# Tuning an antibody Fv against diaminopimelate epimerase

The target, diaminopimelate epimerase from Selenomonadaceae (possibly a single domain): MLLVRLYQVEDKEVMVMDGMQGYMPGANAIRLLASRKSGVGADRVIVCAGTQAKQGFRAFTADGQETELTAEDCLLLSRQQMDIEIRLTDSFVEKMRQADEERLAKAC

The starting Fv: VH: QVHLQQSGAELLRPGTSVKMSCKASGYNFKYATLGWTKQRPGHGLEWIGDILPVIDFANYNEKFKGKATLTADKSSSTAYMQFSSLTSEDSAIYYCARGAQRVRGEYQGYYWGQGTSVTVSS VL: DIILTQDELSNPVTSGESVSISCRSSKSLLFSDGRTYLNWFLQRPGQSPQLLIYLASNRASGVSDRFSGSGSGTDFTLEISRVKAEDVGVYYCQQDLRTPYTFGGGTKLEIK

Folding the sequences together gives this model.
């Protein structure tokens, strides 16, 4: 199970995902998750990487390109309230992993 | 107010198919899972699978793979379950249920439809 | 698959008494978010299941404070105080941590 939180900030949707299960998505997995056609849909994705004791944040565009955290991202992360929490099952997480594995296979 | 309206009772012959519906209202249909559960007389509850409409992705109990097909229509806020190759063992009450979710910090637990009775007889 | 085991009540319960219903899980239901993914449902005769307790110990909205859930990890208990006629039915525990989601076999509550 993977929990994602979807926030509406002004006219954009920002997804925050919990990477505490040791899963760090690659560009294809991020693109799949952020897609409004095949995924949840978001304009930005922030991944909380690491354990509860050691947390880091990485930000991505909907196309899976890593970016710096913005001032808006930092303000969002300081909030304790979220608009909606969405549960992604292990089967969907496996689909995300396979999307990243297919890219690696093609690159080889 | 959350409501799940299931389609009416079905009387069917073996070897046929059935497609039952679950129309949702009172919550954001696309962001919550909608699950299906089988109950036979004298048996407990058996989870068939669920679907998360926003990603159009269904999860199945292995026991029902190839038997059940779950779909969702976001525009009508309606989920469907189709059973194929019916036998007398498919005679049961089938429930849809909205899965748990948290919205704006508030927990919204399982909510069940009224059930659809399916009877398969020769 | 996570197996949930519920014990049967040996006898009908006297109205006004308290009763405990157990549920044991083959694997821990504690997730890394600190939540325990065990739910309790009541199915009254002829009705759909109704959520009583979520995340092991939280009462669902509109549920009487006579119902109390406890436990962690693998061992869970539903307590019902001052049992009333309206409490008659079958009580199911259910886990929604890992697919396939599973239910206990149910515990039937009858009043003598």
């Amino acid at each position: 199970m993977l929990l994602v939180r979807l926030y509406q900030v002004e006219d954009k949707e920002v997804m925050v995902m919990d990477g505490m299960q040791g899963y760090m998505p690659g560009a294809n997995a991020i693109r799949l998750l952020a897609s409004r056609k095949s995924g949840v849909g978001a304009d930005r994705v922030i991944v909380c990487a690491g354990t509860q004791a050691k947390q880091g944040f990485r930000a991505f565009t909907a196309d899976g390109q890593e970016t710096e955290l913005t001032a808006e991202d930092c303000l969002l992360l300081s909030r304790q309230q979220m608009d909606i929490e969405i549960r992604l099952t292990d089967s969907f997480v496996e689909k995300m992993r396979q999307a990243d594995e297919e890219r690696l296979a093609k690159a080889c | 107010q959350v409501h799940l309206q299931q389609s009416g009772a079905e009387l069917l012959r073996p070897g046929t198919s059935v497609k039952m519906s679950c129309k949702a209202s009172g919550y954001n249909f696309k962001y919550a899972t909608l699950g299906w559960t089988k109950q036979r007389p004298g048996h407990g509850l058996e989870w068939i699978g669920d679907i998360l409409p926003v990603i159009d992705f269904a999860n199945y109990n292995e026991k029902f793979k190839g038997k059940a097909t779950l779909t969702a229509d976001k525009s009508s806020s309606t989920a469907y379950m189709q059973f194929s190759s019916l036998t007398s063992e498919d005679s049961a009450i089938y429930y849809c249920a909205r899965g748990a979710q948290r919205v704006r910090g508030e927990y919204q637990g399982y909510y069940w439809g009224q059930g659809t009775s399916v009877t398969v007889s020769s | 698959d996570i197996i949930l085991t519920q014990d049967e009540l040996s006898n009908p319960v006297t109205s006004g008494e308290s009763v405990s219903i157990s549920c044991r899980s083959s694997k821990s239901l504690l997730f890394s978010d600190g939540r325990t993914y065990l739910n309790w449902f009541l199915q009254r005769p002829g009705q759909s299941p109704q959520l009583l307790i979520y995340l092991a110990s939280n009462r669902a909205s509109g549920v009487s404070d006579r119902f109390s859930g406890s436990g962690s990890g693998t061992d869970f208990t539903l307590e019902i105080s001052r049992v009333k006629a309206e409490d008659v039915g079958v009580y199911y525990c259910q886990q929604d941590l890992r697919t396939p989601y599973t239910f206990g076999g149910g515990t039937k509550l009858e009043i003598k």

The site centred on the target strand from Ile84 to Arg87, the following loop and helix through Lys95, and nearby Met1, Leu6 and Val40. Heavy Tyr31, Val54, Ile55 and Phe57 covered its nonpolar surface, heavy CDR3 paired with the strand's backbone, and light Arg35 and Asp96 formed salt bridges to target Glu85 and Arg87.

All structures and outcomes here were predicted by a model, and though plausible, none was verified by measurement. Each design was built on and compared with the best so far, called the reference. Numbering is sequential along each chain.

## Heavy Val54Phe

Heavy Val54Phe made the modelled interaction much weaker. Valine had rested against target Val40, whereas the phenylalanine design could not be placed reliably on the target. The ring may have been too bulky there, but no new contacts could be read.

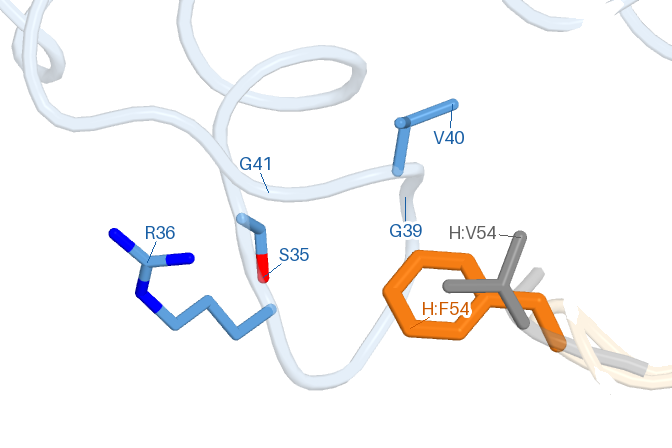
Heavy Val54Phe near target Gly39 and Val40, with the old side chain gray, the new one orange and target residues blue. Only one of the repeated predictions is pictured each time, with dashes for its possible hydrogen bonds; the text follows the consensus of the predictions, so the two can differ.

## Light Phe31Tyr + Asp96Ala

With light Phe31Tyr + Asp96Ala, the design was inferior by the score. Tyrosine kept the ring contact with target Met1, hydrogen-bonded to its backbone and reached target Gln21. Alanine, however, replaced the salt bridge to target Arg87 with a backbone hydrogen bond. Losing the charge pair plausibly outweighed the gains, although neither mutation was tried alone.

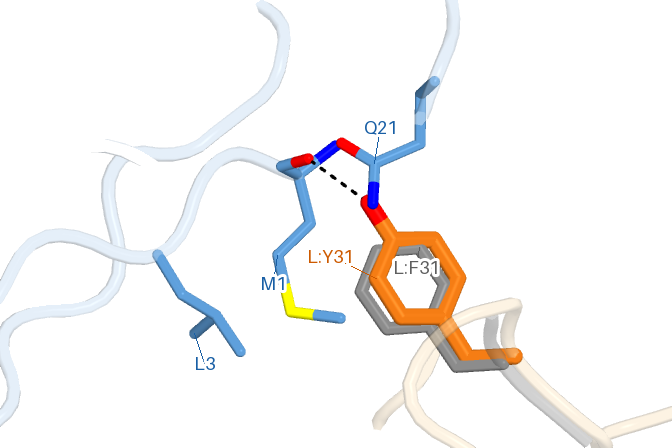
Light Phe31Tyr beside target Met1, Leu3 and Gln21.

## Light Leu97Thr

Light Leu97Thr was expected to hurt badly. Both side chains merely grazed target Met1. Elsewhere, heavy Leu52 gained contact with target Ile86 and light Asp96 packed against target Arg87, while heavy Asn59 lost its hydrogen bond to target Thr89. These shifts hardly explained so large a drop; perhaps leucine supported the shape of light CDR3.

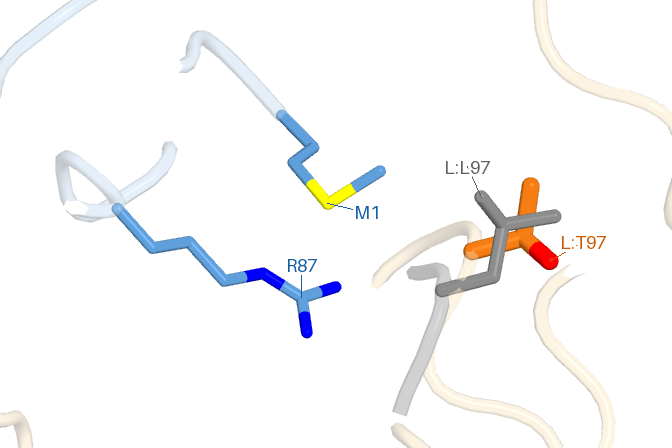
Light Leu97Thr near target Met1 and Arg87.

## Heavy Asn59Asp

Heavy Asn59Asp was superior by the score and became the reference. Asparagine had hydrogen-bonded to target Thr89 and Ser91. Aspartate kept the Ser91 bond and still lay against Thr89, while heavy Leu52 came onto target Ile86. A carboxylate is a good acceptor for a serine hydroxyl, but the contacts did not establish that as the cause.

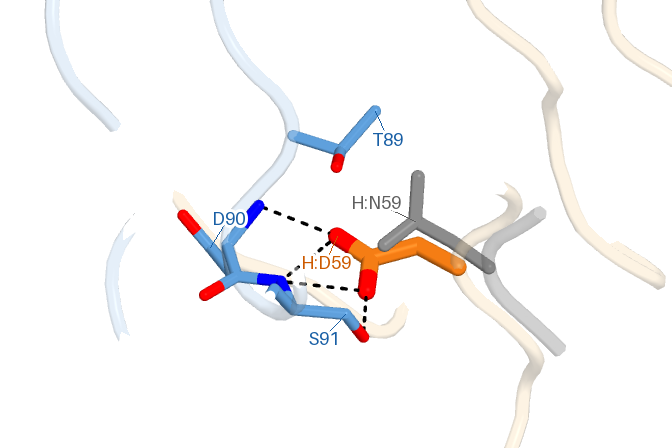
Heavy Asn59Asp beside target Thr89, Asp90 and Ser91.

## Heavy Val54Thr + Asp59Asn

The modelled interaction got far weaker with heavy Val54Thr + Asp59Asn. Asparagine recovered its original hydrogen bonds, and heavy Leu52 left target Ile86. Threonine only brushed target Gly39 and Val40, where valine had packed against Val40. Undoing the previous gain presumably cost something, but the size of the fall suggested that a hydroxyl also suited this nonpolar spot poorly.

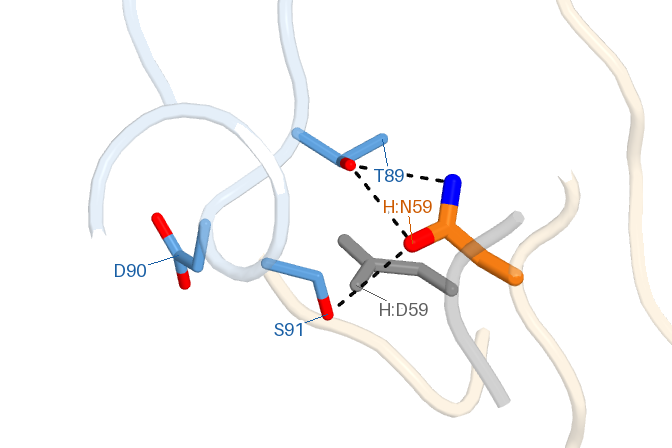
Heavy Asp59Asn beside target Thr89, Asp90 and Ser91.

## Heavy Leu52Asp + light Tyr37Trp

Heavy Leu52Asp + light Tyr37Trp gave a markedly inferior score. Aspartate gave up leucine's contact with target Ile86 and scarcely reached target Thr89. Tryptophan stayed on target Met1 but traded Arg87 for Leu3. Light Leu97 and Tyr101 picked up target Arg87, yet heavy Ile55, Gln101 and Arg102 lost packing on target Val40, Ile84 and Glu85, respectively. Either a charge beside nonpolar surface or the larger ring could have unsettled the fit.

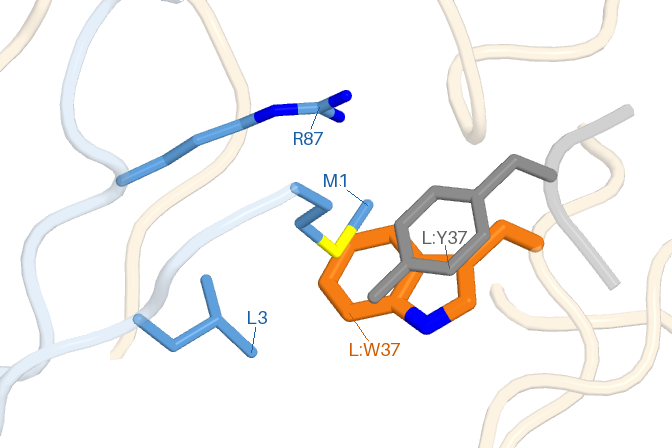
Light Tyr37Trp among target Met1, Leu3 and Arg87.

## Heavy Leu52Ile + Gly105Ala

Heavy Leu52Ile + Gly105Ala left the score essentially unchanged, so the reference stayed. Isoleucine packed against target Leu88 instead of Ile86, and alanine lost glycine's faint touch on target Asp83. Heavy Gln101 gained a hydrogen bond to the backbone of target Glu85, and heavy Arg104 packed against Asp83. One aliphatic contact apparently could stand in for another.

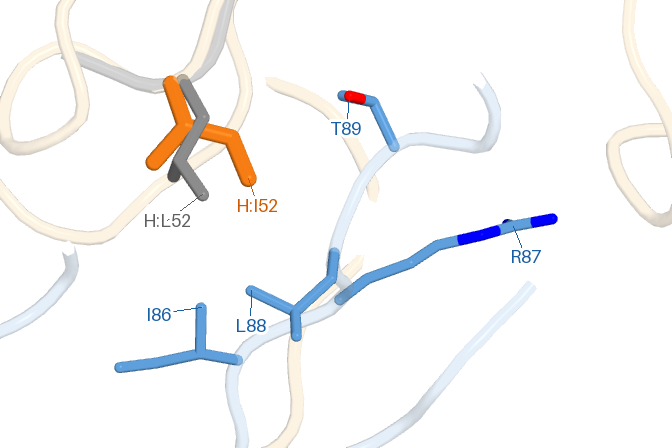
Heavy Leu52Ile beside target Ile86 through Thr89.

## Heavy Leu52Phe + Val54Arg

The model expected heavy Leu52Phe + Val54Arg to hurt. Phenylalanine remained on target Ile86. Arginine kept contact with target Val40, hydrogen-bonded to its backbone and formed a salt bridge with target Glu13, but also approached the positive target Arg36. Light Asp33 reached target Leu3, while heavy Gln101 and Val103 both came off target Ile84. Repulsion and lost packing may together have outweighed the new bonds.

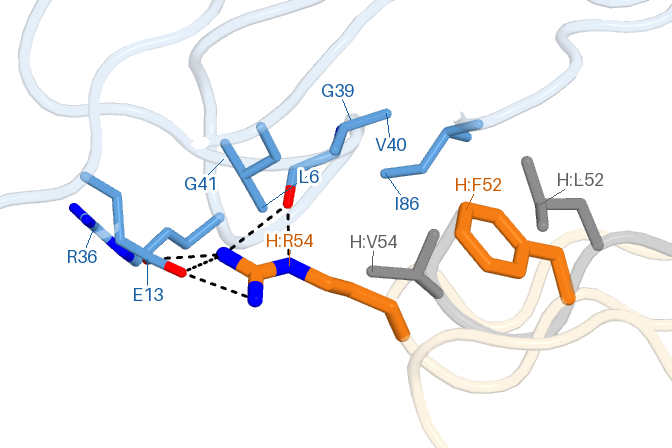
Heavy Val54Arg + Leu52Phe with target Glu13, Arg36, Val40 and Ile86.

## Heavy Asp59Thr

Heavy Asp59Thr made no appreciable difference to the modelled interaction and was not kept. Threonine still lay against target Thr89 and hydrogen-bonded to it instead of to Ser91. So neither the negative charge nor that particular bond seemed essential, and why asparagine had done less well remained unclear.

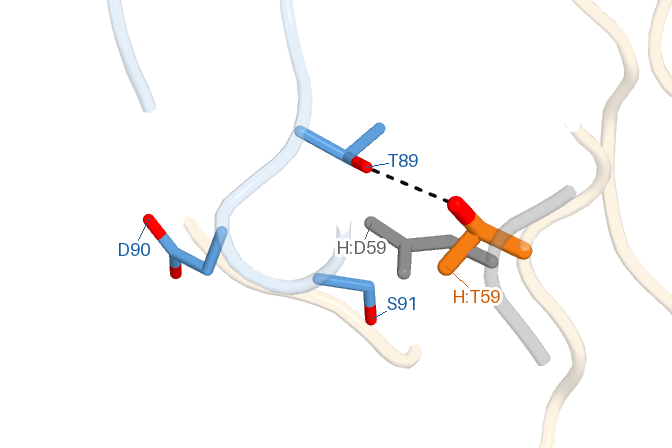
Heavy Asp59Thr beside target Thr89, Asp90 and Ser91.

## Heavy Gln101Arg + Arg102Phe

By the score, heavy Gln101Arg + Arg102Phe was level with the reference, which was retained. The new arginine only skimmed target Ile84 and Glu85, where glutamine had packed against Ile84, and heavy Leu52 lost target Ile86. Phenylalanine preserved both the packing and the backbone hydrogen bond with target Glu85. Main-chain pairing can survive very different side chains, which probably explained the tolerance at heavy 102.

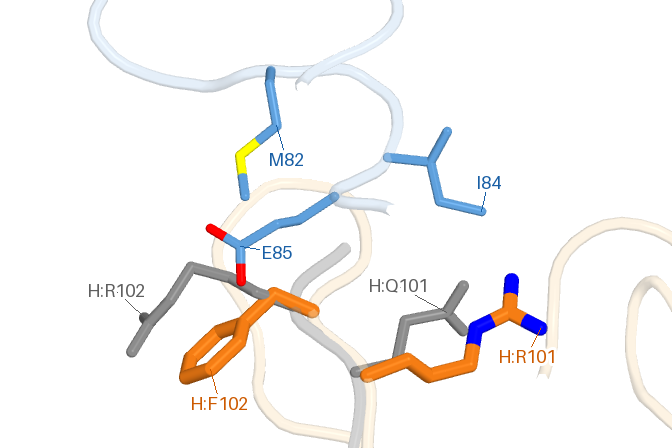
Heavy Arg102Phe + Gln101Arg along target Met82, Ile84 and Glu85.

## Heavy Tyr31Arg + Asp59Arg

Heavy Tyr31Arg + Asp59Arg sharply weakened the modelled interaction, and no dependable binding geometry emerged. Tyrosine had covered target Leu6, Ile84 and Ile86, and aspartate had fitted against target Thr89 and Ser91. A long, charged side chain would seem a poor match for either place, but the blame could not be divided.

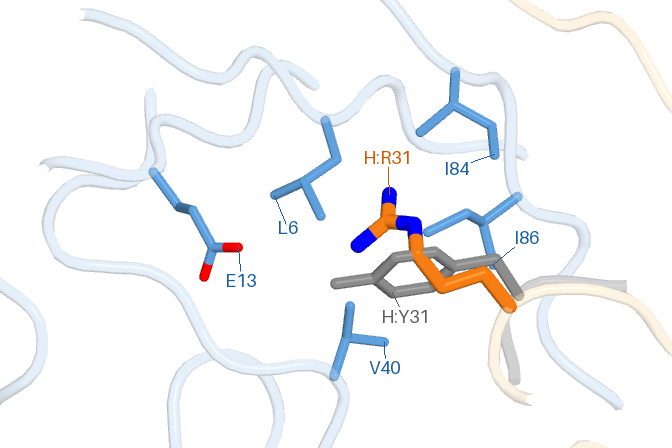
Heavy Tyr31Arg, laid onto the reference's pose, near target Leu6, Ile84 and Ile86.

## Heavy Leu52Phe + Gln101Arg

Heavy Leu52Phe + Gln101Arg proved inferior by the score. Phenylalanine again sat on target Ile86, while arginine left target Ile84 and just grazed Glu85. As in the earlier Leu52Phe design, light Asp33 reached target Leu3 and heavy Val103 lost Ile84. Since Gln101Arg had been tolerated in another pairing, the recurring pattern pointed toward the ring at heavy 52, without proving it responsible.

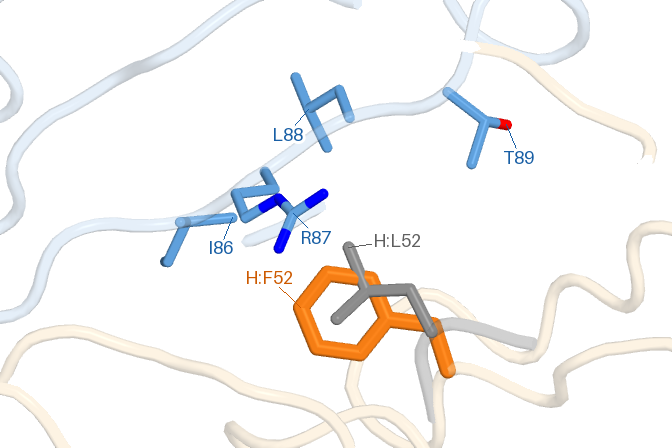
Heavy Leu52Phe beside target Ile86 through Thr89.

## Light Thr36Ile + Thr99Val

Light Thr36Ile + Thr99Val was expected to help, and both mutations entered the reference. Neither residue at light 36 touched the target consistently. At light 99, a hydrogen bond to target Asp90 gave way to packing against target Thr89, while heavy Leu52 lost target Ile86. Valine may have suited the methyl group of Thr89, or isoleucine may have steadied light CDR1; the design could not distinguish these.

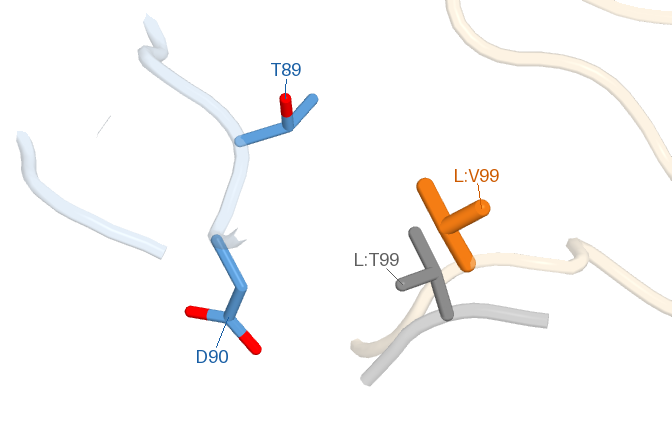
Light Thr99Val near target Thr89 and Asp90.

## Heavy Glu106Asn + Tyr107Trp

The modelled interaction got stronger with heavy Glu106Asn + Tyr107Trp, and this design became the reference. Neither old residue had a stable target contact; asparagine still had none, and tryptophan only brushed target Glu85. Elsewhere, heavy Leu52 packed against target Ile86 and Leu88, and heavy Phe57 against target Lys95. Polar losses included the salt bridges from heavy Arg104 to target Asp83 and from light Asp96 to target Arg87. The benefit was probably indirect, perhaps through reshaping heavy CDR3 or removing negative charge near the acidic target strand.

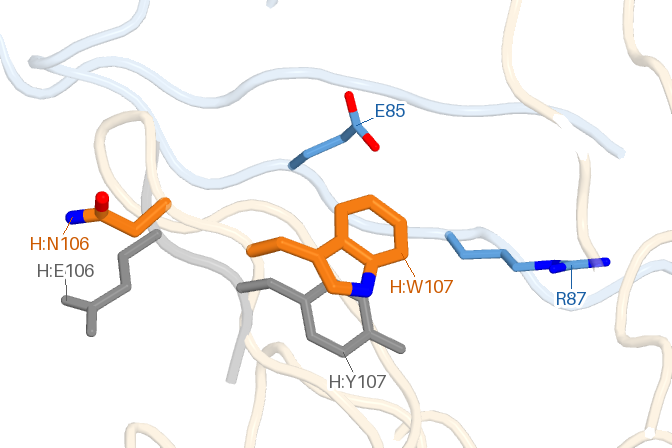
Heavy Tyr107Trp + Glu106Asn with target Glu85 and Arg87.

## The resulting Fv

That last design was the best overall. It carried heavy Asn59Asp + Glu106Asn + Tyr107Trp and light Thr36Ile + Thr99Val, was far superior to the start by the score, and had a confidently predicted interface.

Its sequences: VH: QVHLQQSGAELLRPGTSVKMSCKASGYNFKYATLGWTKQRPGHGLEWIGDILPVIDFADYNEKFKGKATLTADKSSSTAYMQFSSLTSEDSAIYYCARGAQRVRGNWQGYYWGQGTSVTVSS VL: DIILTQDELSNPVTSGESVSISCRSSKSLLFSDGRIYLNWFLQRPGQSPQLLIYLASNRASGVSDRFSGSGSGTDFTLEISRVKAEDVGVYYCQQDLRVPYTFGGGTKLEIK

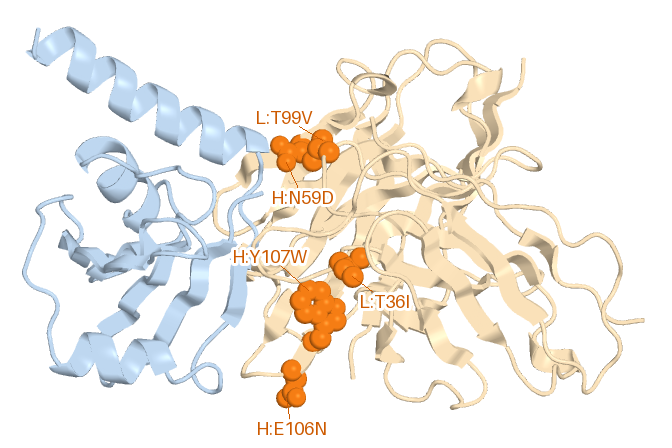
The final complex, with the target pale blue, the Fv pale orange and side chains that differ from the start as orange spheres.

## What this target asked of a binder

The predictions favored well-fitted nonpolar coverage: an aromatic heavy Tyr31 over target Leu6, Ile84 and Ile86, leucine or isoleucine at heavy 52, valine at heavy 54 against target Val40, and heavy Ile55 and Phe57 against target Phe92. Heavy Gln101 and Val103 covered target Ile84, while heavy 102 and 104 paired with the strand's backbone.

Around that core, they favored aspartate or threonine at heavy 59, beside target Thr89 and Ser91. Light Phe31 and Tyr37 covered target Met1, light Arg35 and heavy Arg102 met target Glu85, and light CDR3 hydrogen-bonded to target Arg87. Light Ile36 with Val99, and heavy Asn106 with Trp107, were supported only as pairs.

The clearest changes to avoid were phenylalanine at heavy 54 and threonine at light 97. Paired mutations also cautioned against a ring or charge at heavy 52, polar residues at heavy 54, and arginine at heavy 31 or 59. Added hydrogen bonds and salt bridges did not reliably strengthen the predicted binding, and every favored design kept the packing on target Val40 and Ile84.